The target is a DUF2577 family protein from Clostridioides mangenotii.

Target sequence: MSDPFNELHEMIREAGKYYNYNPIHIGKVRKINPLEIDATINASNMTLYKNNLQINSLLNLSNEYINTTLNINDEVLMYHNGEKFIVICKVVDA

Starting minibinder sequence: MSREENLRRTTRLFRRLERRARRRGDEEEYERLNSDMASFLLVVEGAKDADPFFQRARDLLEKMLRQ

All structures and binding effects here are computed rather than measured, and they may be mistaken.

## Design 1: Phe53Met

Phe53Met yields a binder predicted to grip the target about as firmly as the reference, the best design so far, which for now is the starting sequence. In the binder's third helix, Phe53 rests against target Met11 and Ala15. Methionine keeps the Ala15 contact and trades Met11 for target Tyr19. One large hydrophobic side chain seems able to replace another here, but with no gain the mutation is not kept.

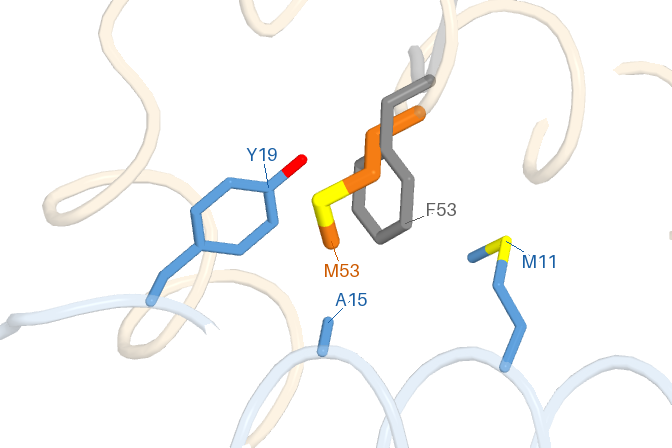
Phe53Met is shown with target Met11, Ala15 and Tyr19, the old side chain in gray, the new one in orange and the target residues in blue. Each close-up shows one of several predicted models, with close polar atoms joined by dashes; the text counts only contacts that most of the models share.

## Design 2: Lys63Arg

What Lys63Arg produces is essentially unaltered predicted binding. Lys63, late in the binder's third helix, touches target Pro4. Arginine preserves that contact and adds a salt bridge to target Glu7. Such charge pairs compete with water, which may be why this one brings no advantage. The reference stays.

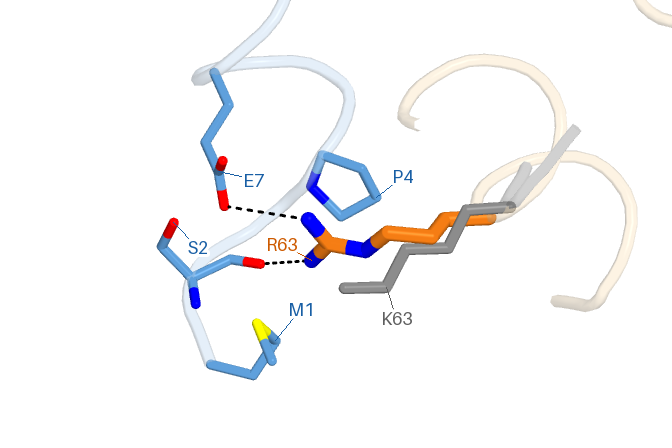
Lys63Arg is shown with target Met1, Ser2, Pro4 and Glu7.

## Design 3: Asp36Phe

Following Asp36Phe, the complex is predicted to be less stable. Asp36, in the binder's second helix, hydrogen-bonds to target His9 and lies against Ile12. Phenylalanine spreads over target Phe5, Leu8, His9 and Ile12 but cannot make that bond, and binder Arg15 also loses its hydrogen bond to the backbone of target Asn45. Broader hydrophobic contact apparently fails to repay these losses, so aspartate remains.

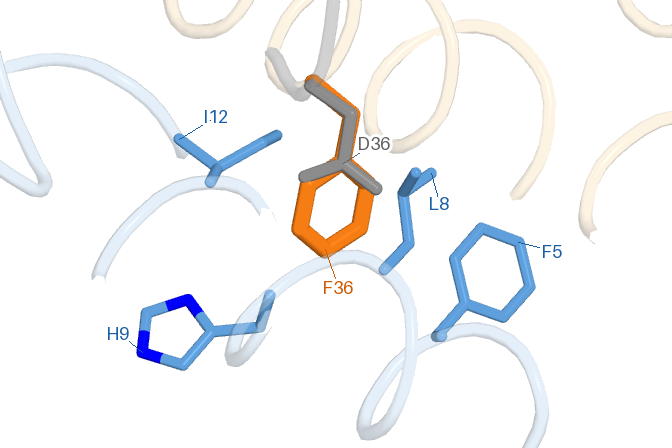
Asp36Phe is shown with target Phe5, Leu8, His9 and Ile12.

## Design 4: Met64Val

Once Met64Val is made, the binder is expected to hold the target about as tightly as the reference does. From the binder's third helix, Met64 reaches target Pro4, Phe5 and Leu8. The shorter valine gives up Leu8, perhaps at little cost because binder Phe14, Leu60 and Leu61 still cover it. The mutation is not carried forward.

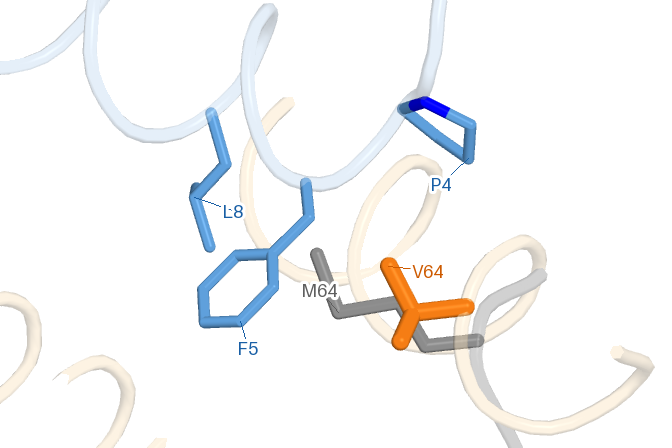
Met64Val is shown with target Pro4, Phe5 and Leu8.

## Design 5: Arg56Ala

Following Arg56Ala, the target is predicted to be bound about as well as by the reference, which stays unchanged. Arg56, in the binder's third helix, forms a salt bridge with target Glu7 and leans on Met11. Alanine retains only the Met11 contact, while binder Phe53 picks up target Ile12. Together with Lys63Arg, this suggests that pairing with target Glu7 contributes little.

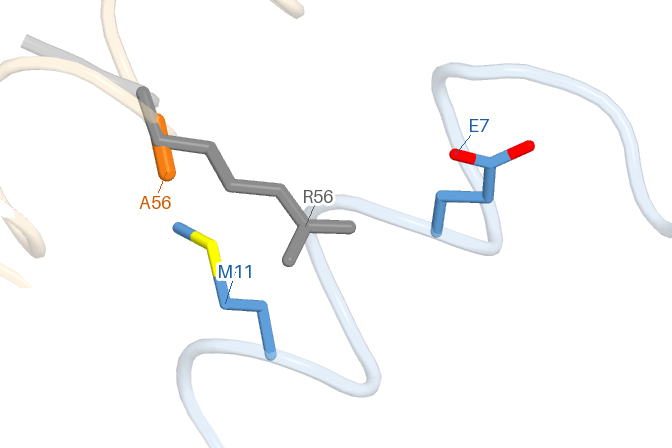
Arg56Ala is shown with target Glu7 and Met11.

## Design 6: Asn34Arg

Asn34Arg yields a binder predicted to grip the target far less firmly than the reference. Both side chains meet target Tyr49 from the binder's second helix. The losses appear elsewhere: binder Leu7 leaves target Asn42, binder Leu41 leaves target Ile41, and binder Arg15 no longer bonds to the backbone of target Asn45. The long, charged arginine may disturb how the binder seats, and it is discarded.

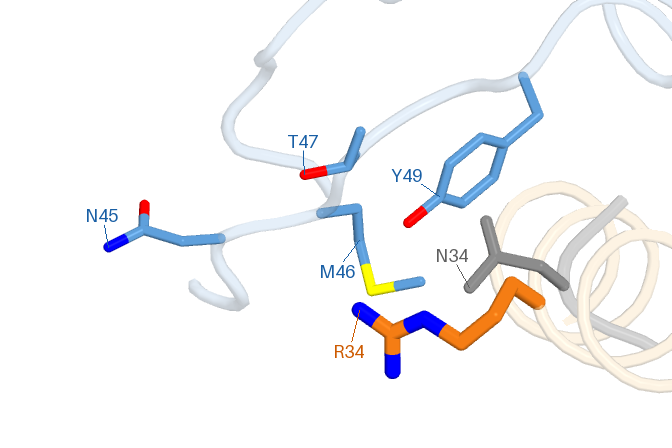
Asn34Arg is shown with target Asn45, Met46, Thr47 and Tyr49.

## Design 7: Asp36Pro

What Asp36Pro produces is weaker predicted binding, so the reference stands. Proline touches target Leu8 and His9 but lacks aspartate's hydrogen bond to His9 and its contact with target Ile12. A new salt bridge from binder Arg32 to target Asp3 does not make up the difference. Proline may strain the second helix, but the His9 bond is a loss shared with Asp36Phe and thus a plausible common cause.

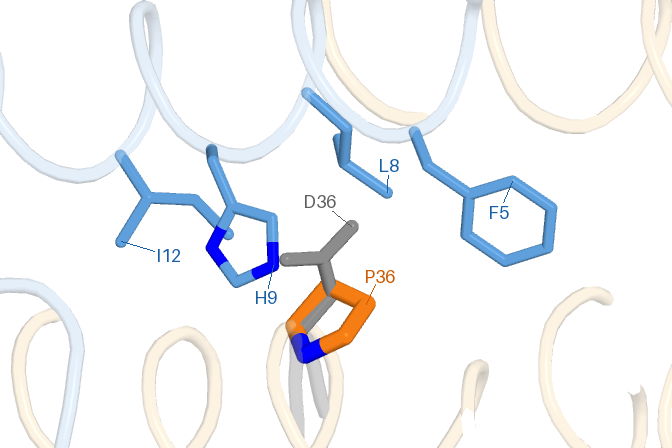
Asp36Pro is shown with target Phe5, Leu8, His9 and Ile12.

## Design 8: Gly46Ala

Following Gly46Ala, the complex is computed to be more stable. Gly46, at the end of the binder's second helix, only grazes the target loop of Tyr19, Asn20 and Tyr21. Alanine settles against Tyr21, although binder Val43 loses its own contact there. Further off, binder Tyr30 gains a hydrogen bond to target Tyr49, and binder Ala38 meets target Phe85. The added methyl group probably improves the fit, and alanine also favors a helix more than glycine does. This design becomes the reference, and Ala46 is carried forward.

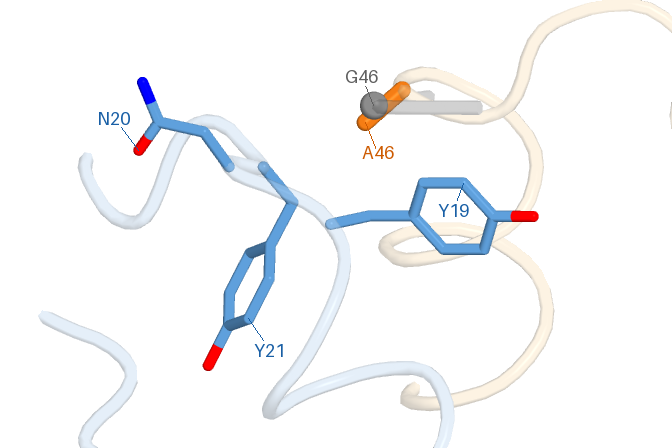
Gly46Ala is shown with target Tyr19, Asn20 and Tyr21.

## Design 9: Asn34His

Once Asn34His is made, the binder is expected to grip the target far more loosely than the reference does. In the new reference, binder Asn34 hydrogen-bonds to the backbone of target Thr47 and touches Tyr49. Histidine keeps both interactions and adds packing against target Met46 and Thr47, though the binder loses hydrogen bonds to target Asn6 and Asn51. The local contacts do not explain so large a drop. As with arginine, extra bulk may be the trouble, and asparagine stays.

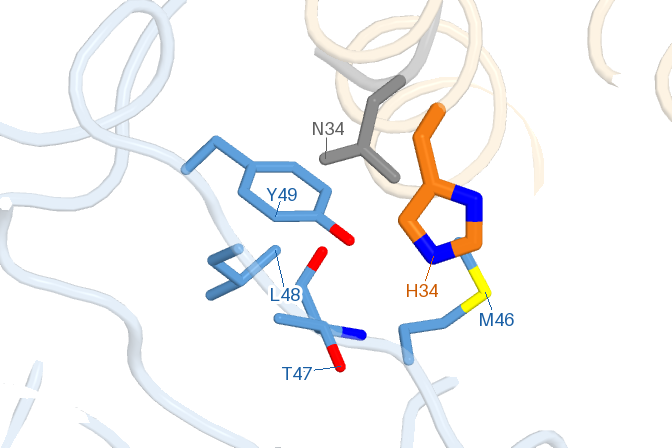
Asn34His is shown with target Met46, Thr47, Leu48 and Tyr49.

## Design 10: Arg3Tyr

Following Arg3Tyr, the target is predicted to be bound about as well as by the reference. Arg3, in the binder's first helix, makes no lasting contact with the target, whereas tyrosine hydrogen-bonds to target Asn42. Bonds to target Asn6 and Asn52 disappear elsewhere, so gains and losses may cancel. The mutation is not kept.

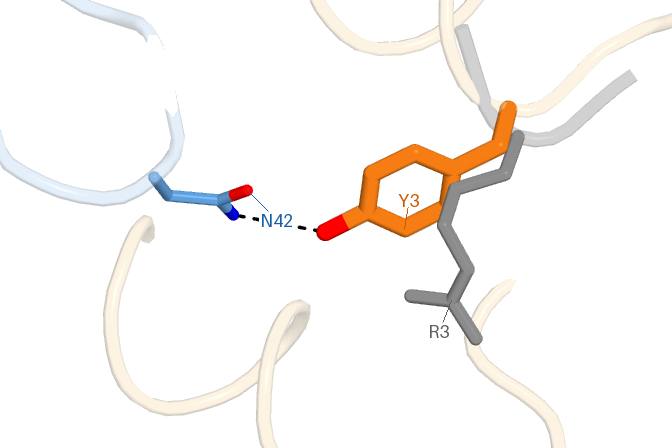
Arg3Tyr is shown with target Asn42.

## Design 11: Ser35Asp

Ser35Asp yields a binder whose predicted grip is far weaker than that of the reference. Ser35, in the binder's second helix, sits against target Asn52 and hydrogen-bonds to it. Aspartate hardly engages that residue, and binder Glu31 loses its contact with target Tyr49 and its backbone hydrogen bond to target Asn51. A carboxylate is costly to strip of water and cannot donate a hydrogen bond as a hydroxyl can, which may explain the drop. Serine is retained.

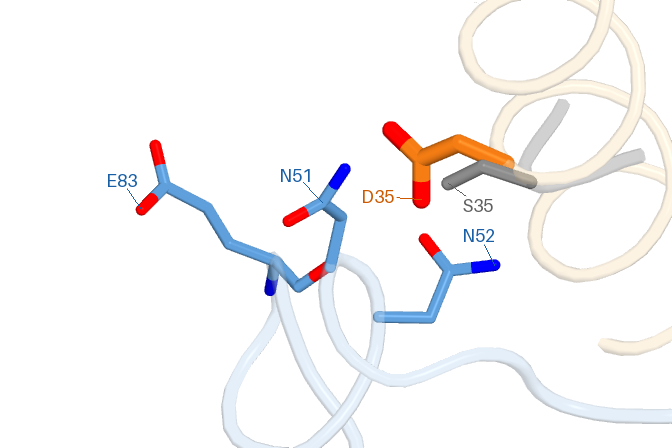
Ser35Asp is shown with target Asn51, Asn52 and Glu83.

## Design 12: Ala38Ile

What Ala38Ile produces is much the same predicted binding. Ala38, in the binder's second helix, touches target Phe85, and isoleucine extends to target Met46 and Leu48 as well. Meanwhile binder Glu31 lets go of target Tyr49 and Asn51. This hydrophobic patch seems to accept a larger side chain without net benefit, and the reference is unchanged.

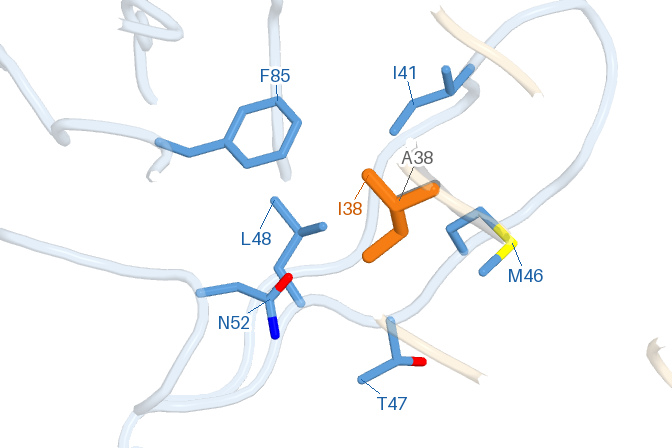
Ala38Ile is shown with target Ile41, Met46, Thr47, Leu48, Asn52 and Phe85.

## Design 13: Leu42Lys

Following Leu42Lys, the complex is predicted to be far less stable. Leu42, in the binder's second helix, nestles among target Tyr21, His25, Ile41, His80 and Phe85. With lysine the binder cannot be placed reliably, so its new contacts are unknown. A likely cause is the cost of burying a charge in this largely aromatic and hydrophobic pocket. Leucine stays.

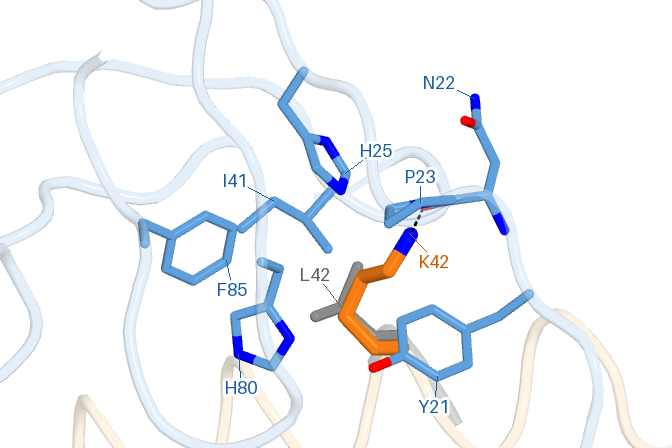
Leu42Lys is shown with target residues including Tyr21, His25, Ile41, His80 and Phe85.

## Design 14: Leu41Met

Once Leu41Met is made, the binder is expected to hold the target far more loosely than the reference does. Leu41, in the binder's second helix, fits against target Ile41, Asn42, Ser44 and Met46. Methionine preserves only the contact and backbone hydrogen bond with Asn42. Both side chains are hydrophobic, so leucine's branched shape appears to matter, and it is retained.

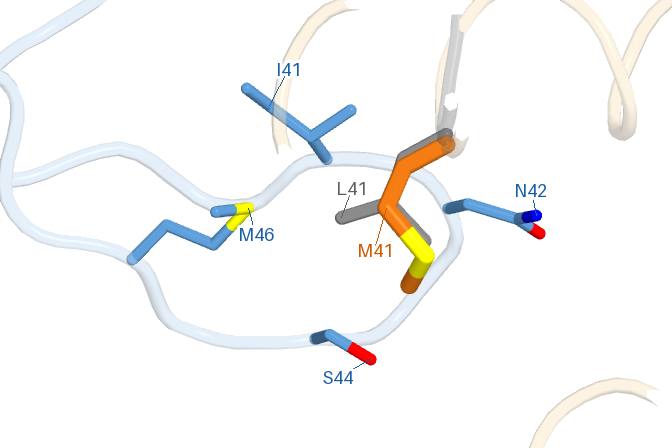
Leu41Met is shown with target Ile41, Asn42, Ser44 and Met46.

## Design 15: Ser39Val

Following Ser39Val, the target is predicted to be bound less well than by the reference. Ser39, in the binder's second helix, only brushes target Ile12 and His80. Valine presses against target Ile12 and Arg13, but binder Leu42 loses target Phe85 and binder Ser35 no longer nestles against target Asn52. Valine may crowd the interface or suit the helix poorly, and it is dropped.

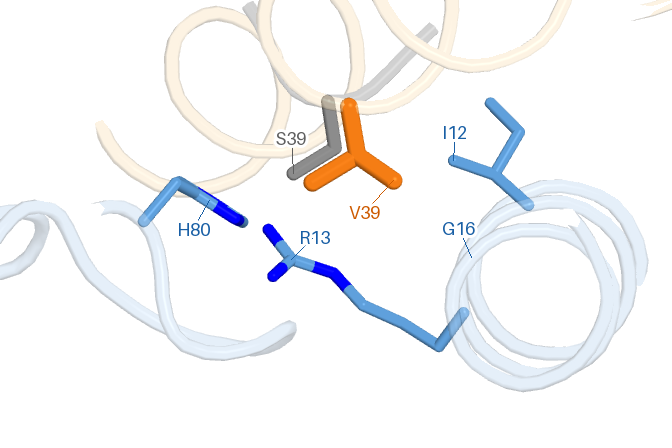
Ser39Val is shown with target Ile12, Arg13, Gly16 and His80.

## Design 16: Phe14Lys

Phe14Lys yields a binder predicted to grip the target far less firmly than the reference. Phe14 reaches from the binder's first helix to target Leu8, whereas lysine merely skims target Met46. Hydrogen bonds rearrange elsewhere, with those to target Asn45 and Tyr49 lost, and binder Glu31 comes close to the like charge of target Glu36. These scattered changes suggest that the ring helps position the binder's helices as well as covering the target. Phenylalanine remains.

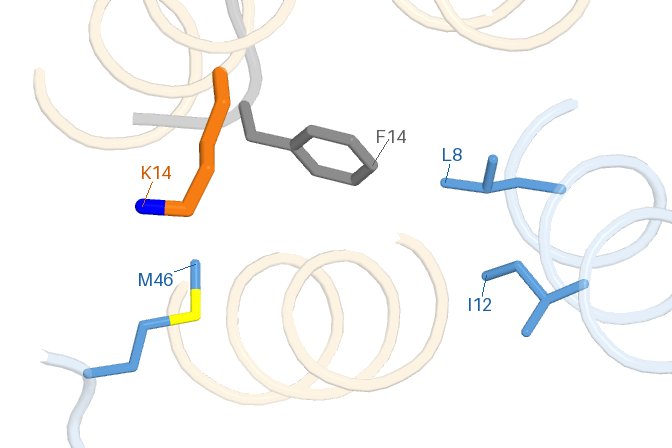
Phe14Lys is shown with target Leu8, Ile12 and Met46.

## Design 17: Ala47Met

What Ala47Met produces is tighter predicted binding. Binder position 47 lies in the loop after the second helix, and both side chains touch target Tyr19. No new partner appears, and binder Arg32 and Val43 lose interactions with target Asn6 and Tyr19, respectively, so the contacts alone do not explain the gain. The longer, sulfur-containing side chain may cover the tyrosine ring more fully. This design becomes the reference.

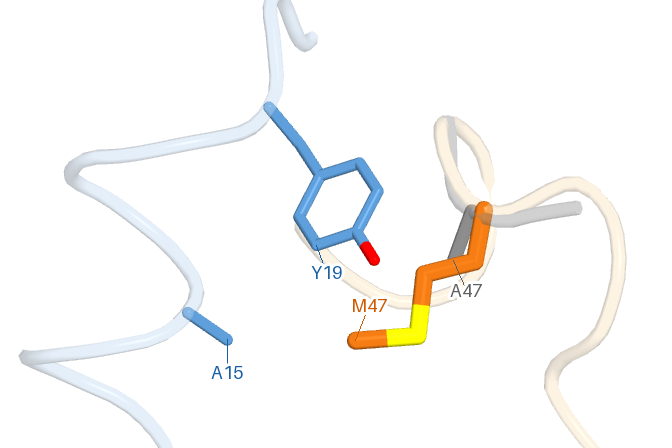
Ala47Met is shown with target Ala15 and Tyr19.

## The final design

The best design overall is Gly46Ala + Ala47Met, predicted to bind far better than the starting design, with a confidently modelled interface.

Final sequence: MSREENLRRTTRLFRRLERRARRRGDEEEYERLNSDMASFLLVVEAMKDADPFFQRARDLLEKMLRQ

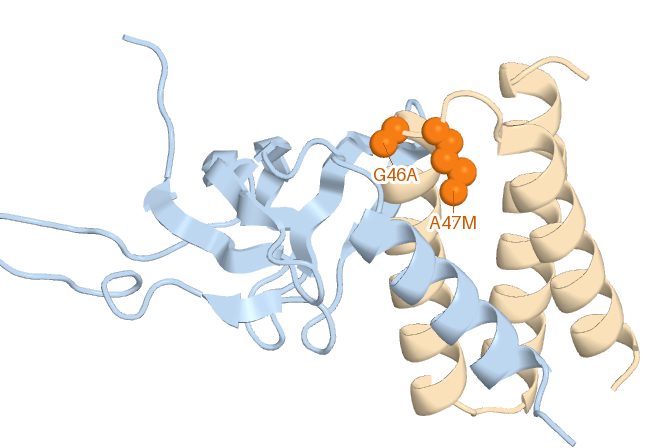
The whole final complex is shown with the target in pale blue, the binder in pale orange and the side chains of Gly46Ala + Ala47Met as orange spheres.

## What this target wants from a binder

The predictions favor an interface carried mainly by the binder's second helix. They call for leucine at binder position 42, in the pocket around target Tyr21, Ile41 and Phe85, and for leucine at binder position 41, where even methionine fares far worse. Binder Phe14 supplies a hydrophobic ring against target Leu8. Lysine is strongly disfavored at both 14 and 42.

Compact polar side chains are favored earlier in the second helix, where binder Asn34, Ser35 and Asp36 hydrogen-bond to the target's Thr47 backbone, Asn52 and His9, respectively. The binder changes to avoid are larger residues at 34, aspartate at 35, phenylalanine or proline at 36, and valine at 39, even when they add contacts.

The predicted gains lie against the target loop bearing Tyr19 and Tyr21, with a small alanine at binder position 46 and a longer hydrophobic methionine at 47. Binder positions 3, 38, 53, 56, 63 and 64 tolerate the mutations tried without benefiting from them. Overall, the predictions favor preserving the leucines and short hydrogen-bonding residues and adding nonpolar surface against the target's tyrosine loop, while salt bridges to target Glu7 make little difference.